Minibinder mutations against a four helix bundle protein

The target is a four helix bundle protein from the Patescibacteria group.

Target sequence: MQSFKELIVWQRAMELVREVYKASAKLPNTEMYGLTNQMRRCAVSIPSNIAEGRKRGTQRDFTQFLRIADGSAAELETQILLACDLYQVKEFERSKELLSEVQKMLGAIIRTFSLQAASYKLPARKKQHA

Starting binder sequence: DKERTRRRFRRRAQELLDSGLEGKAAHANLDAFARDVLGLSPNQIMDAYEAVIAEDPEFFDRR

The two are predicted to dock like this:
């Protein structure tokens, strides 16, 4: 079993993907290769980048891939808002809730590890200072 | 076990925040505790932070 599957943010992102697939199925068939396809690819990108970042094995790489996932989350948010505006669909409410939760977690992890990245590099300064 | 280790990590993180230690110093202390006392690898430390943040995304923010 791969360790990234134990990350709560990954589990929520997987749940988000399932909800996006469910909700986007309610869009008109004319969007099958347009907005629906784009939303689904964007949604899948989120947990995919979380998993890849964790597999790289460094905090720096994890943070970089989380930033990519966060970008995909913003893109998906835009696409959900477009879908709701264009087609007056209400099936995306659960997707919006999960997306907001995932975005909060991604932001918090990125902020926290950005501070830690500076701390982890202190050994070079301590050697110089000592 | 993992659950006890996670509770010890979170408890130490909370103690450091309550003590008023600044962010960089607090993180350095917490990382050293996780590595030296809890025996966690770098990946396990990242997972421990994620677990705390997943429960409370603002845990490490200054309020």
């Amino acid at each position: 079993m791969q360790s990234f599957k134990e990350l709560i943010v990954w589990q929520r992102a997987m749940e988000l993907v399932r909800e996006v697939y469910k909700a986007s199925a309610k869009l008109p068939n004319t969007e099958m290769y347009g907005l629906t396809n784009q939303m689904r690819r964007c949604a899948v990108s989120i947990p995919s980048n979380i998993a890849e970042g964790r597999k790289r094995g460094t905090q720096r790489d994890f943070t970089q891939f989380l930033r990519i996932a966060d970008g995909s989350a913003a893109e998906l948010e835009t696409q959900i808002l477009l879908a709701c505006d264009l087609y007056q669909v209400k099936e995306f409410e659960r997707s919006k809730e999960l997306l907001s939760e995932v975005q909060k977690m991604l932001g918090a992890i990125i902020r926290t590890f950005s501070l830690q990245a500076a701390s982890y590099k202190l050994p070079a300064r301590k050697k110089q200072h000592a | 076990d993992k659950e006890r280790t996670r509770r010890r990590f979170r408890r130490r993180a909370q103690e450091l925040l309550d003590s008023g230690l600044e962010g960089k110093a607090a993180h350095a202390n917490l990382d050293a505790f996780a590595r030296d006392v809890l025996g966690l690898s770098p990946n396990q430390i990242m997972d421990a932070y994620e677990a705390v943040i997943a429960e409370d995304p603002e845990f490490f923010d200054r309020r």

All structures and binding effects described here are computed predictions, and none is an experimental measurement.

Mutant 1. P57L changes a binder loop proline that only grazes target K104, A108 and R111. The mutation is predicted to impair binding severely, so the starting sequence remains the working design. The pose shifts: binder L57 and A54 rest against target M105, while binder Y49 loses its hydrogen bond to target Q116 and binder F60 leaves target T112. Proline restricts the backbone, and may hold this loop in a shape that suits the rest of the interface.

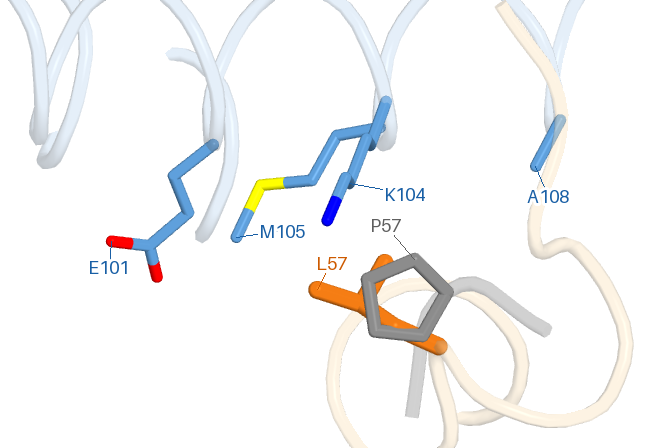
Binder P57L, with the old side chain in gray, the new one in orange, and target E101, K104, M105 and A108 in blue. Throughout, dashed lines are the polar contacts of just the one model drawn; the text goes by what most predictions agree on, which may be fewer bonds.

Mutant 2. A26V and E50M come together. Binder A26, in helix 2, has no lasting target contact; binder E50, in helix 3, lies against target L7, I8 and V9 and hydrogen-bonds to the backbone of the last two. The pair gives a predicted gain in binding, and both enter the working design. V26 still lacks a steady partner, whereas M50 settles among target L7, F62, I109 and F113. Burying a nonpolar side chain in this hydrophobic patch could explain the gain, although this mutant alone cannot separate the two mutations.

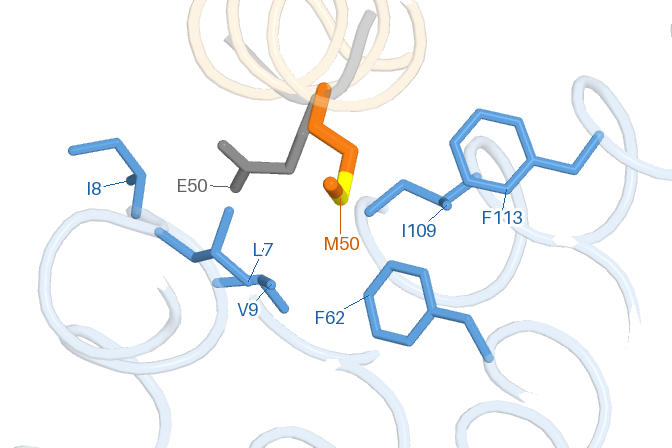
Binder E50M with target L7, I8, V9, F62, I109 and F113.

Mutant 3. I53Y replaces a binder helix 3 isoleucine that sits against target A108, I109 and T112. A large loss of binding is predicted, and I53 stays. The mutant cannot be placed reliably on the target, so there are no new contacts to interpret. One possibility is that the long, rigid tyrosine does not fit where the binder and target helices meet.

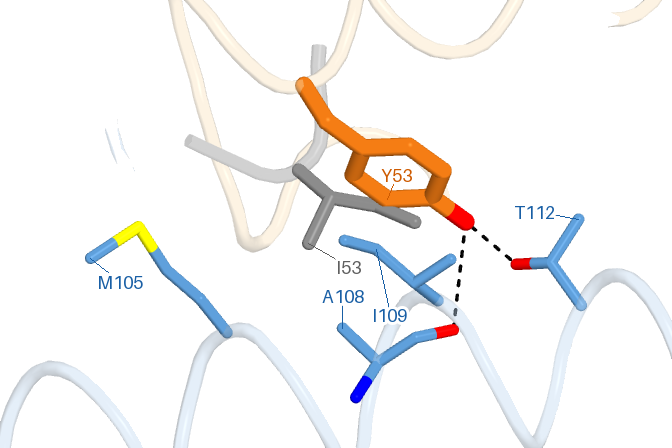
Binder I53Y with target M105, A108, I109 and T112.

Mutant 4. D47R reverses the charge of a binder helix 3 residue that forms a salt bridge with target R54. This is expected to hurt binding badly and is not kept. R47 finds a salt bridge with target E6, but also brings its positive charge close to R54. Trading attraction for repulsion there probably outweighs both the new bridge and the added contacts of binder K24 with target S119 and binder M46 with target F62.

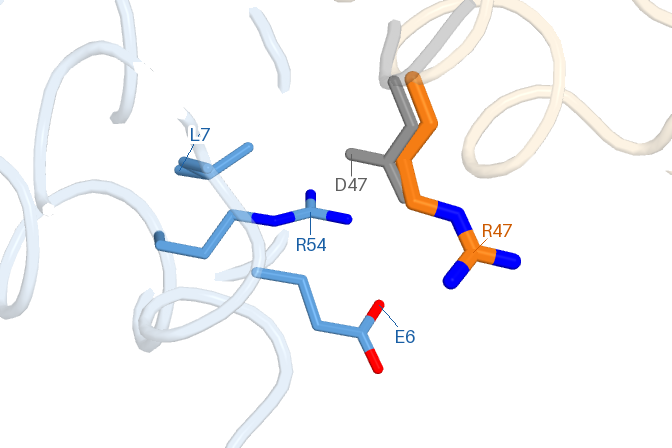
Binder D47R with target E6, L7 and R54.

Mutant 5. A28G removes a methyl group in binder helix 2 that just brushes target S119. Predicted binding is essentially unchanged, and the working design keeps A28. Glycine has the same marginal contact, and binder K24 now leans on S119. The methyl group appears to contribute little at this edge of the interface.

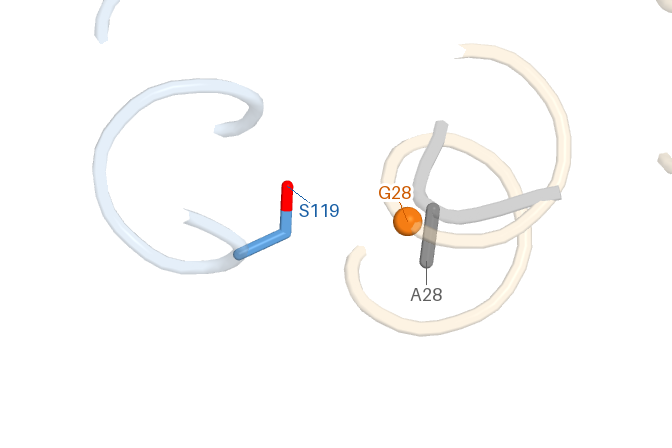
Binder A28G with target S119.

Mutant 6. A54V enlarges a binder helix 3 alanine that rests on target I8. The mutation is predicted to impair binding, so alanine stays. V54 keeps I8 and reaches target M105, while binder M46 picks up target F62. These extra contacts do not explain the loss. Valine branches next to the backbone and favors helices less than alanine does, and its bulk may also crowd a close approach between the chains.

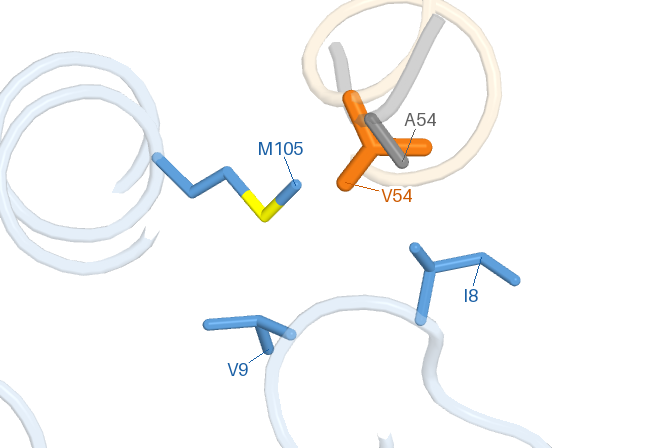
Binder A54V with target I8, V9 and M105.

Mutant 7. A54F puts an aromatic ring at the same binder position, where alanine touches target I8. The result is a predicted loss, and the working design is unchanged. F54 still contacts I8 without gaining another partner, and binder D31 now lies against target Q116. Phenylalanine lacks valine's branch beside the backbone, so excess size is the simpler inference covering both mutants.

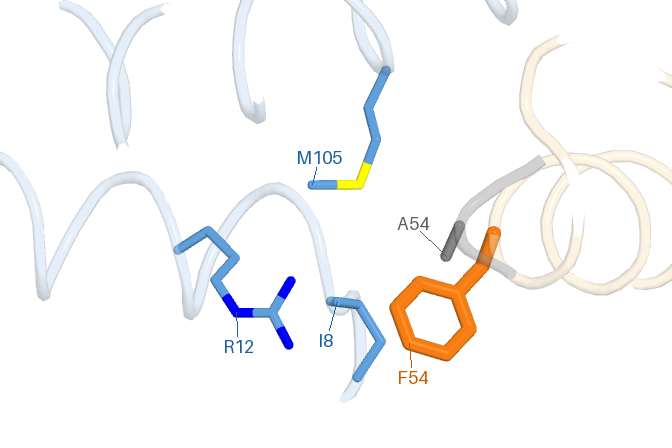
Binder A54F with target I8, R12 and M105.

Mutant 8. F60L swaps a binder loop phenylalanine, which lies against target T112, for a smaller nonpolar residue. It is expected neither to help nor to hurt appreciably, and F60 is retained. L60 scarcely reaches T112, but binder H27 comes into contact with that threonine. Either the ring contributes little or the histidine contact makes up for it.

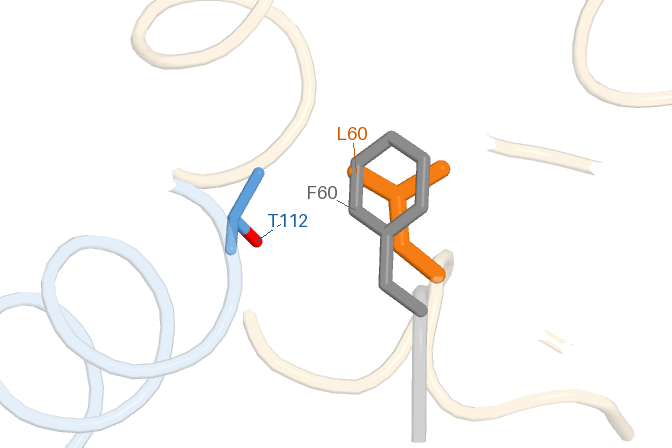
Binder F60L with target T112.

Mutant 9. M50I changes the shape of the binder side chain lodged among target L7, F62, I109 and F113. The mutation is expected to hurt binding, and methionine stays. I50 touches the same residues, and binder M46 adds a contact with F62, so the list of partners does not account for the loss. Flexible, unbranched methionine may follow the contours of this patch better than isoleucine can.

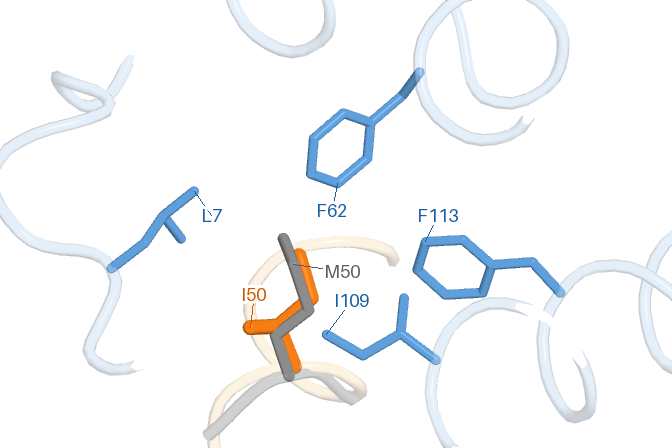
Binder M50I with target L7, F62, I109 and F113.

Mutant 10. H27Q replaces a binder helix 2 histidine that now rests against target L115 and Q116. It is predicted to improve binding and joins A26V and E50M in the working design. Q27 hydrogen-bonds to the backbone of target T112 and lies along T112 and L115, while binder Y49 loses contact with Q116. The flexible amide may reach a backbone partner that the histidine ring does not.

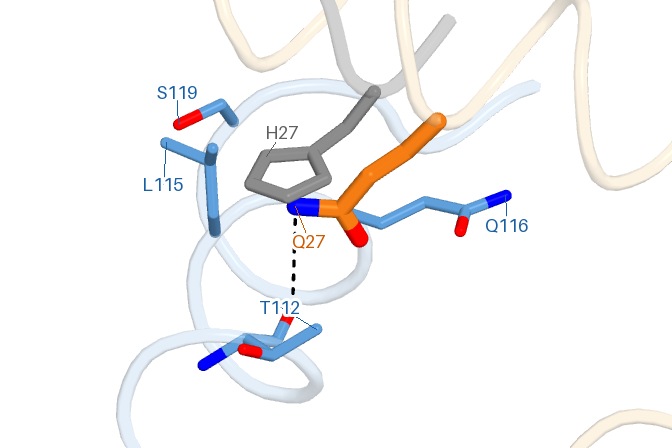
Binder H27Q with target T112, L115, Q116 and S119.

Mutant 11. A28R introduces a long, positively charged side chain in binder helix 2, where alanine now has no persistent target contact. No real change in binding is predicted, and the mutation is not carried forward. R28 finds no steady partner either. Together with the glycine mutant, this suggests a position that matters little to the interface.

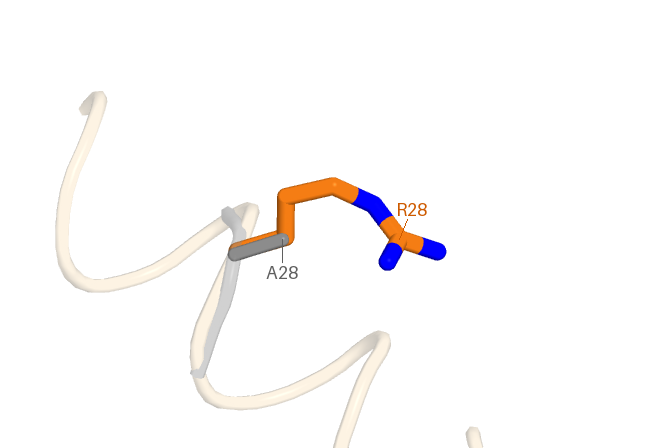
Binder A28R, with no target residue near enough to be drawn.

Mutant 12. M50V shortens the binder methionine that contacts target L7, F62, I109 and F113. A loss of binding is predicted, so M50 remains. V50 keeps L7, F62 and I109 but falls short of F113. Reach may be only part of the reason, since isoleucine touches F113 and also loses; both branched residues probably fill the patch less well than methionine.

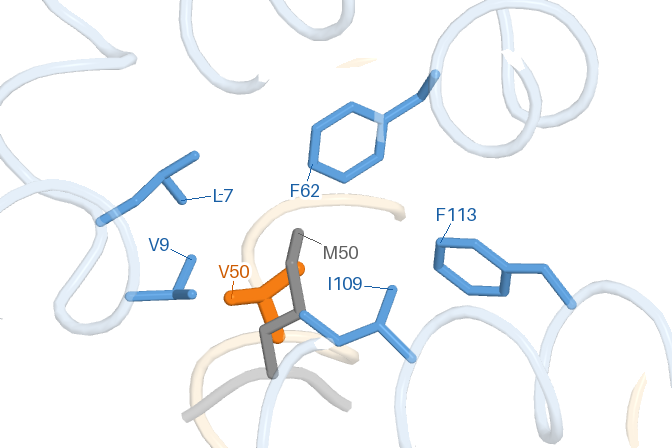
Binder M50V with target L7, V9, F62, I109 and F113.

Mutant 13. Y49K exchanges a binder helix 3 tyrosine, lying against target T112 and F113, for lysine. This is expected to help binding, and the mutant becomes the working design. K49 keeps the F113 contact, presumably through its hydrocarbon stem, and forms no salt bridge. Binder Q27 gains target Q116 and gives up T112, including the backbone hydrogen bond, which therefore seems dispensable. The contacts offer no clear explanation, though a slimmer side chain may let its neighbors settle more comfortably.

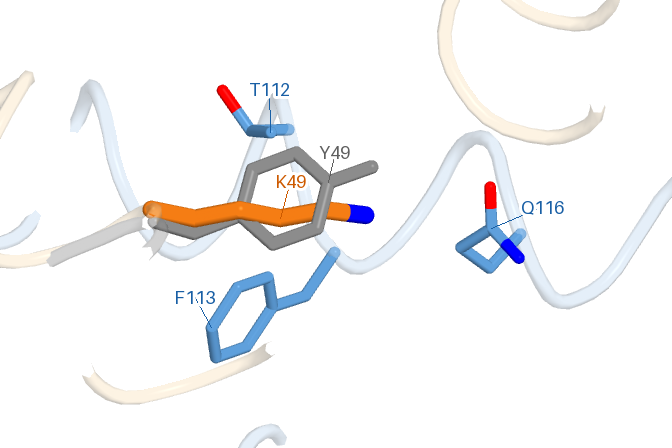
Binder Y49K with target T112, F113 and Q116.

Mutant 14. M46S and F60V shrink two binder residues at once: M46 in helix 3 touches target Q59 and F113, and F60 in the loop touches target T112. Together they are predicted to impair binding greatly, and neither is kept. S46 hydrogen-bonds to Q59 and still meets F113, while V60 only skims T112. Binder N43 no longer rests against target R54, nor binder K49 against F113. The tolerance of F60L makes the loss of methionine's nonpolar bulk a plausible cause, but neither mutation is tested alone.

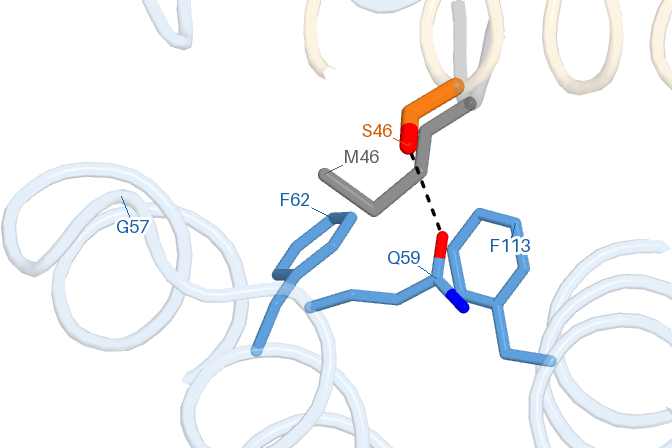
Binder M46S with target G57, Q59, F62 and F113.

Mutant 15. I53Y is made in the current working design, where binder I53 contacts target A108 and I109. The predicted loss is large, and isoleucine is retained. As in mutant 3, no dependable pose emerges. The changes at binder positions 27 and 49 do not rescue tyrosine, which is consistent with a local limit on space.

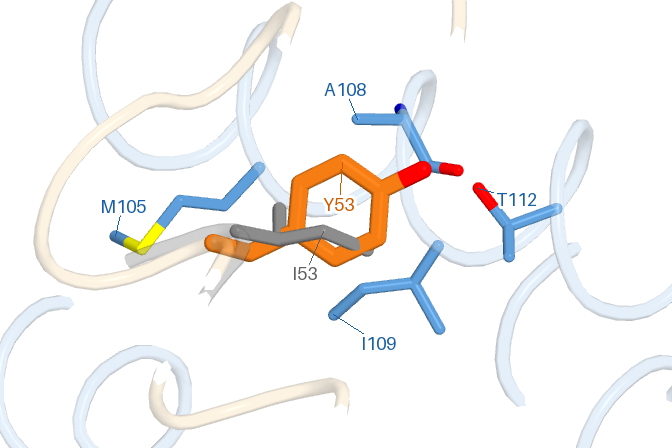
Binder I53Y, laid onto the earlier design's pose, with target M105, A108, I109 and T112.

Mutant 16. N43E adds a negative charge in binder helix 3, where asparagine lies against target R54 and hydrogen-bonds to it. Predicted binding stays about level, and the working design keeps N43. E43 remains against R54 and forms a salt bridge with it. Binder D47 already pairs with that arginine, so a second acid may gain little beyond the cost of shedding its water.

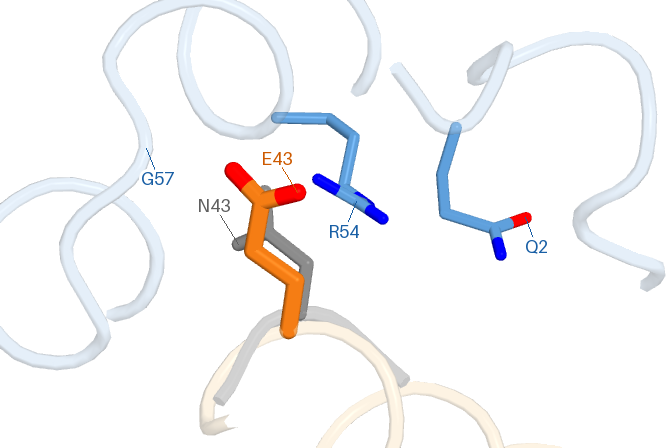
Binder N43E with target Q2, R54 and G57.

Mutant 17. M50E restores the starting glutamate in place of the binder methionine that sits among target L7, F62, I109 and F113. The reversion is expected to hurt binding greatly, and M50 stays. E50 returns to target L7, I8 and V9 and regains its backbone hydrogen bonds, but leaves F62, I109 and F113; binder M46 picks up F62. With binder V26 still present, this mutant isolates position 50 and suggests that filling the hydrophobic patch is worth much more than those hydrogen bonds.

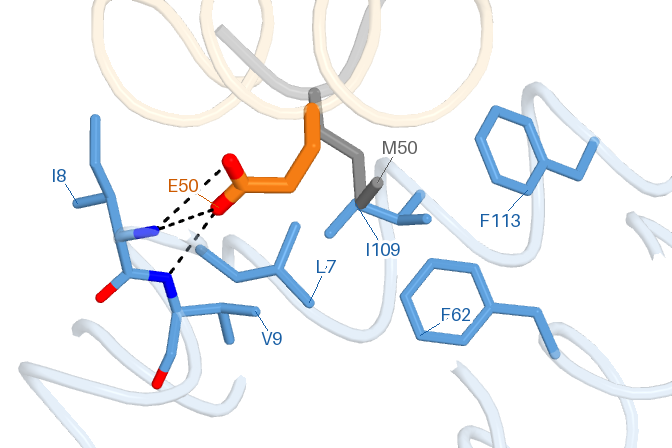
Binder M50E with target L7, I8, V9, F62, I109 and F113.

Mutant 18. A54F is made in the current working design, where binder A54 still rests on target I8. It is predicted to impair binding and is not adopted. This time F54 reaches target M105 as well as I8, and binder M46 gains target T58. As with valine, added contacts accompany a loss, suggesting that a small residue lets helix 3 sit better against the target.

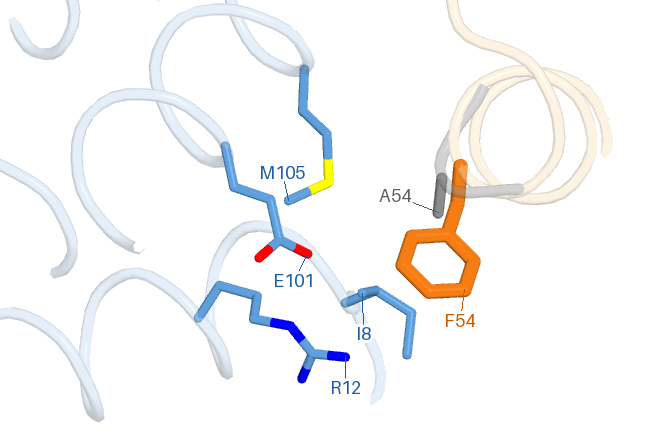
Binder A54F with target I8, R12, E101 and M105.

The best design overall is mutant 13, which carries A26V, H27Q, Y49K and E50M. It is predicted to bind far better than the starting design, and its interface is modelled with confidence.

Final binder sequence: DKERTRRRFRRRAQELLDSGLEGKAVQANLDAFARDVLGLSPNQIMDAKMAVIAEDPEFFDRR

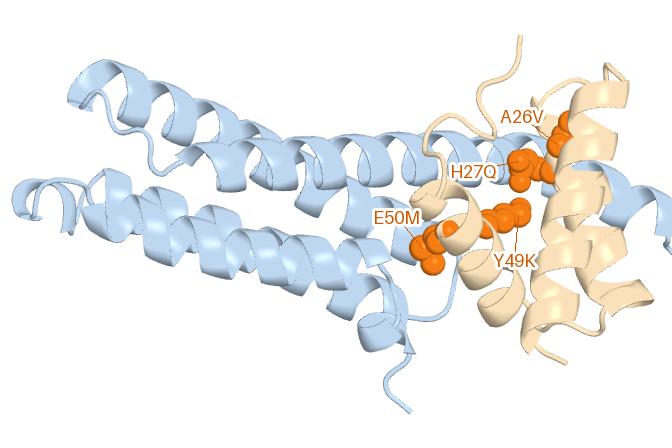
The whole final complex, with the target in pale blue, the binder in pale orange and the side chains that differ from the start as orange spheres.

The predictions favor a binder whose helix 3 fills the hydrophobic patch formed by target L7, F62, I109 and F113. Binder position 50 is the clearest case: long, flexible methionine is preferred to isoleucine or valine, and strongly preferred to glutamate. Beside it, the favored design has isoleucine at 53 against target A108 and I109, and a small alanine at 54 against target I8. Binder M46 covers target Q59 and F113, though its own contribution is not isolated. At binder position 49, lysine is preferred to tyrosine and still touches F113.

Around this core, the predictions favor glutamine over histidine at binder position 27, next to target L115 and Q116, and aspartate over arginine at 47, facing target R54. Binder P57, which ends up against target K104, appears to help maintain the pose. The final model also has a hydrogen bond from binder D31 to target Q116 and a salt bridge from binder D61 to target R111, neither tested by mutation. There is more latitude at binder position 28, which accepts glycine or arginine, at 43, which accepts glutamate, and at 60, which accepts leucine.

The predictions argue against tyrosine at binder position 53, larger residues at 54, a positive charge at 47, leucine in place of P57, and shrinking 46 and 60 together. Extra contacts or hydrogen bonds alone are a poor guide to predicted binding here; the target appears to favor side chains whose size, shape and charge match the space they occupy.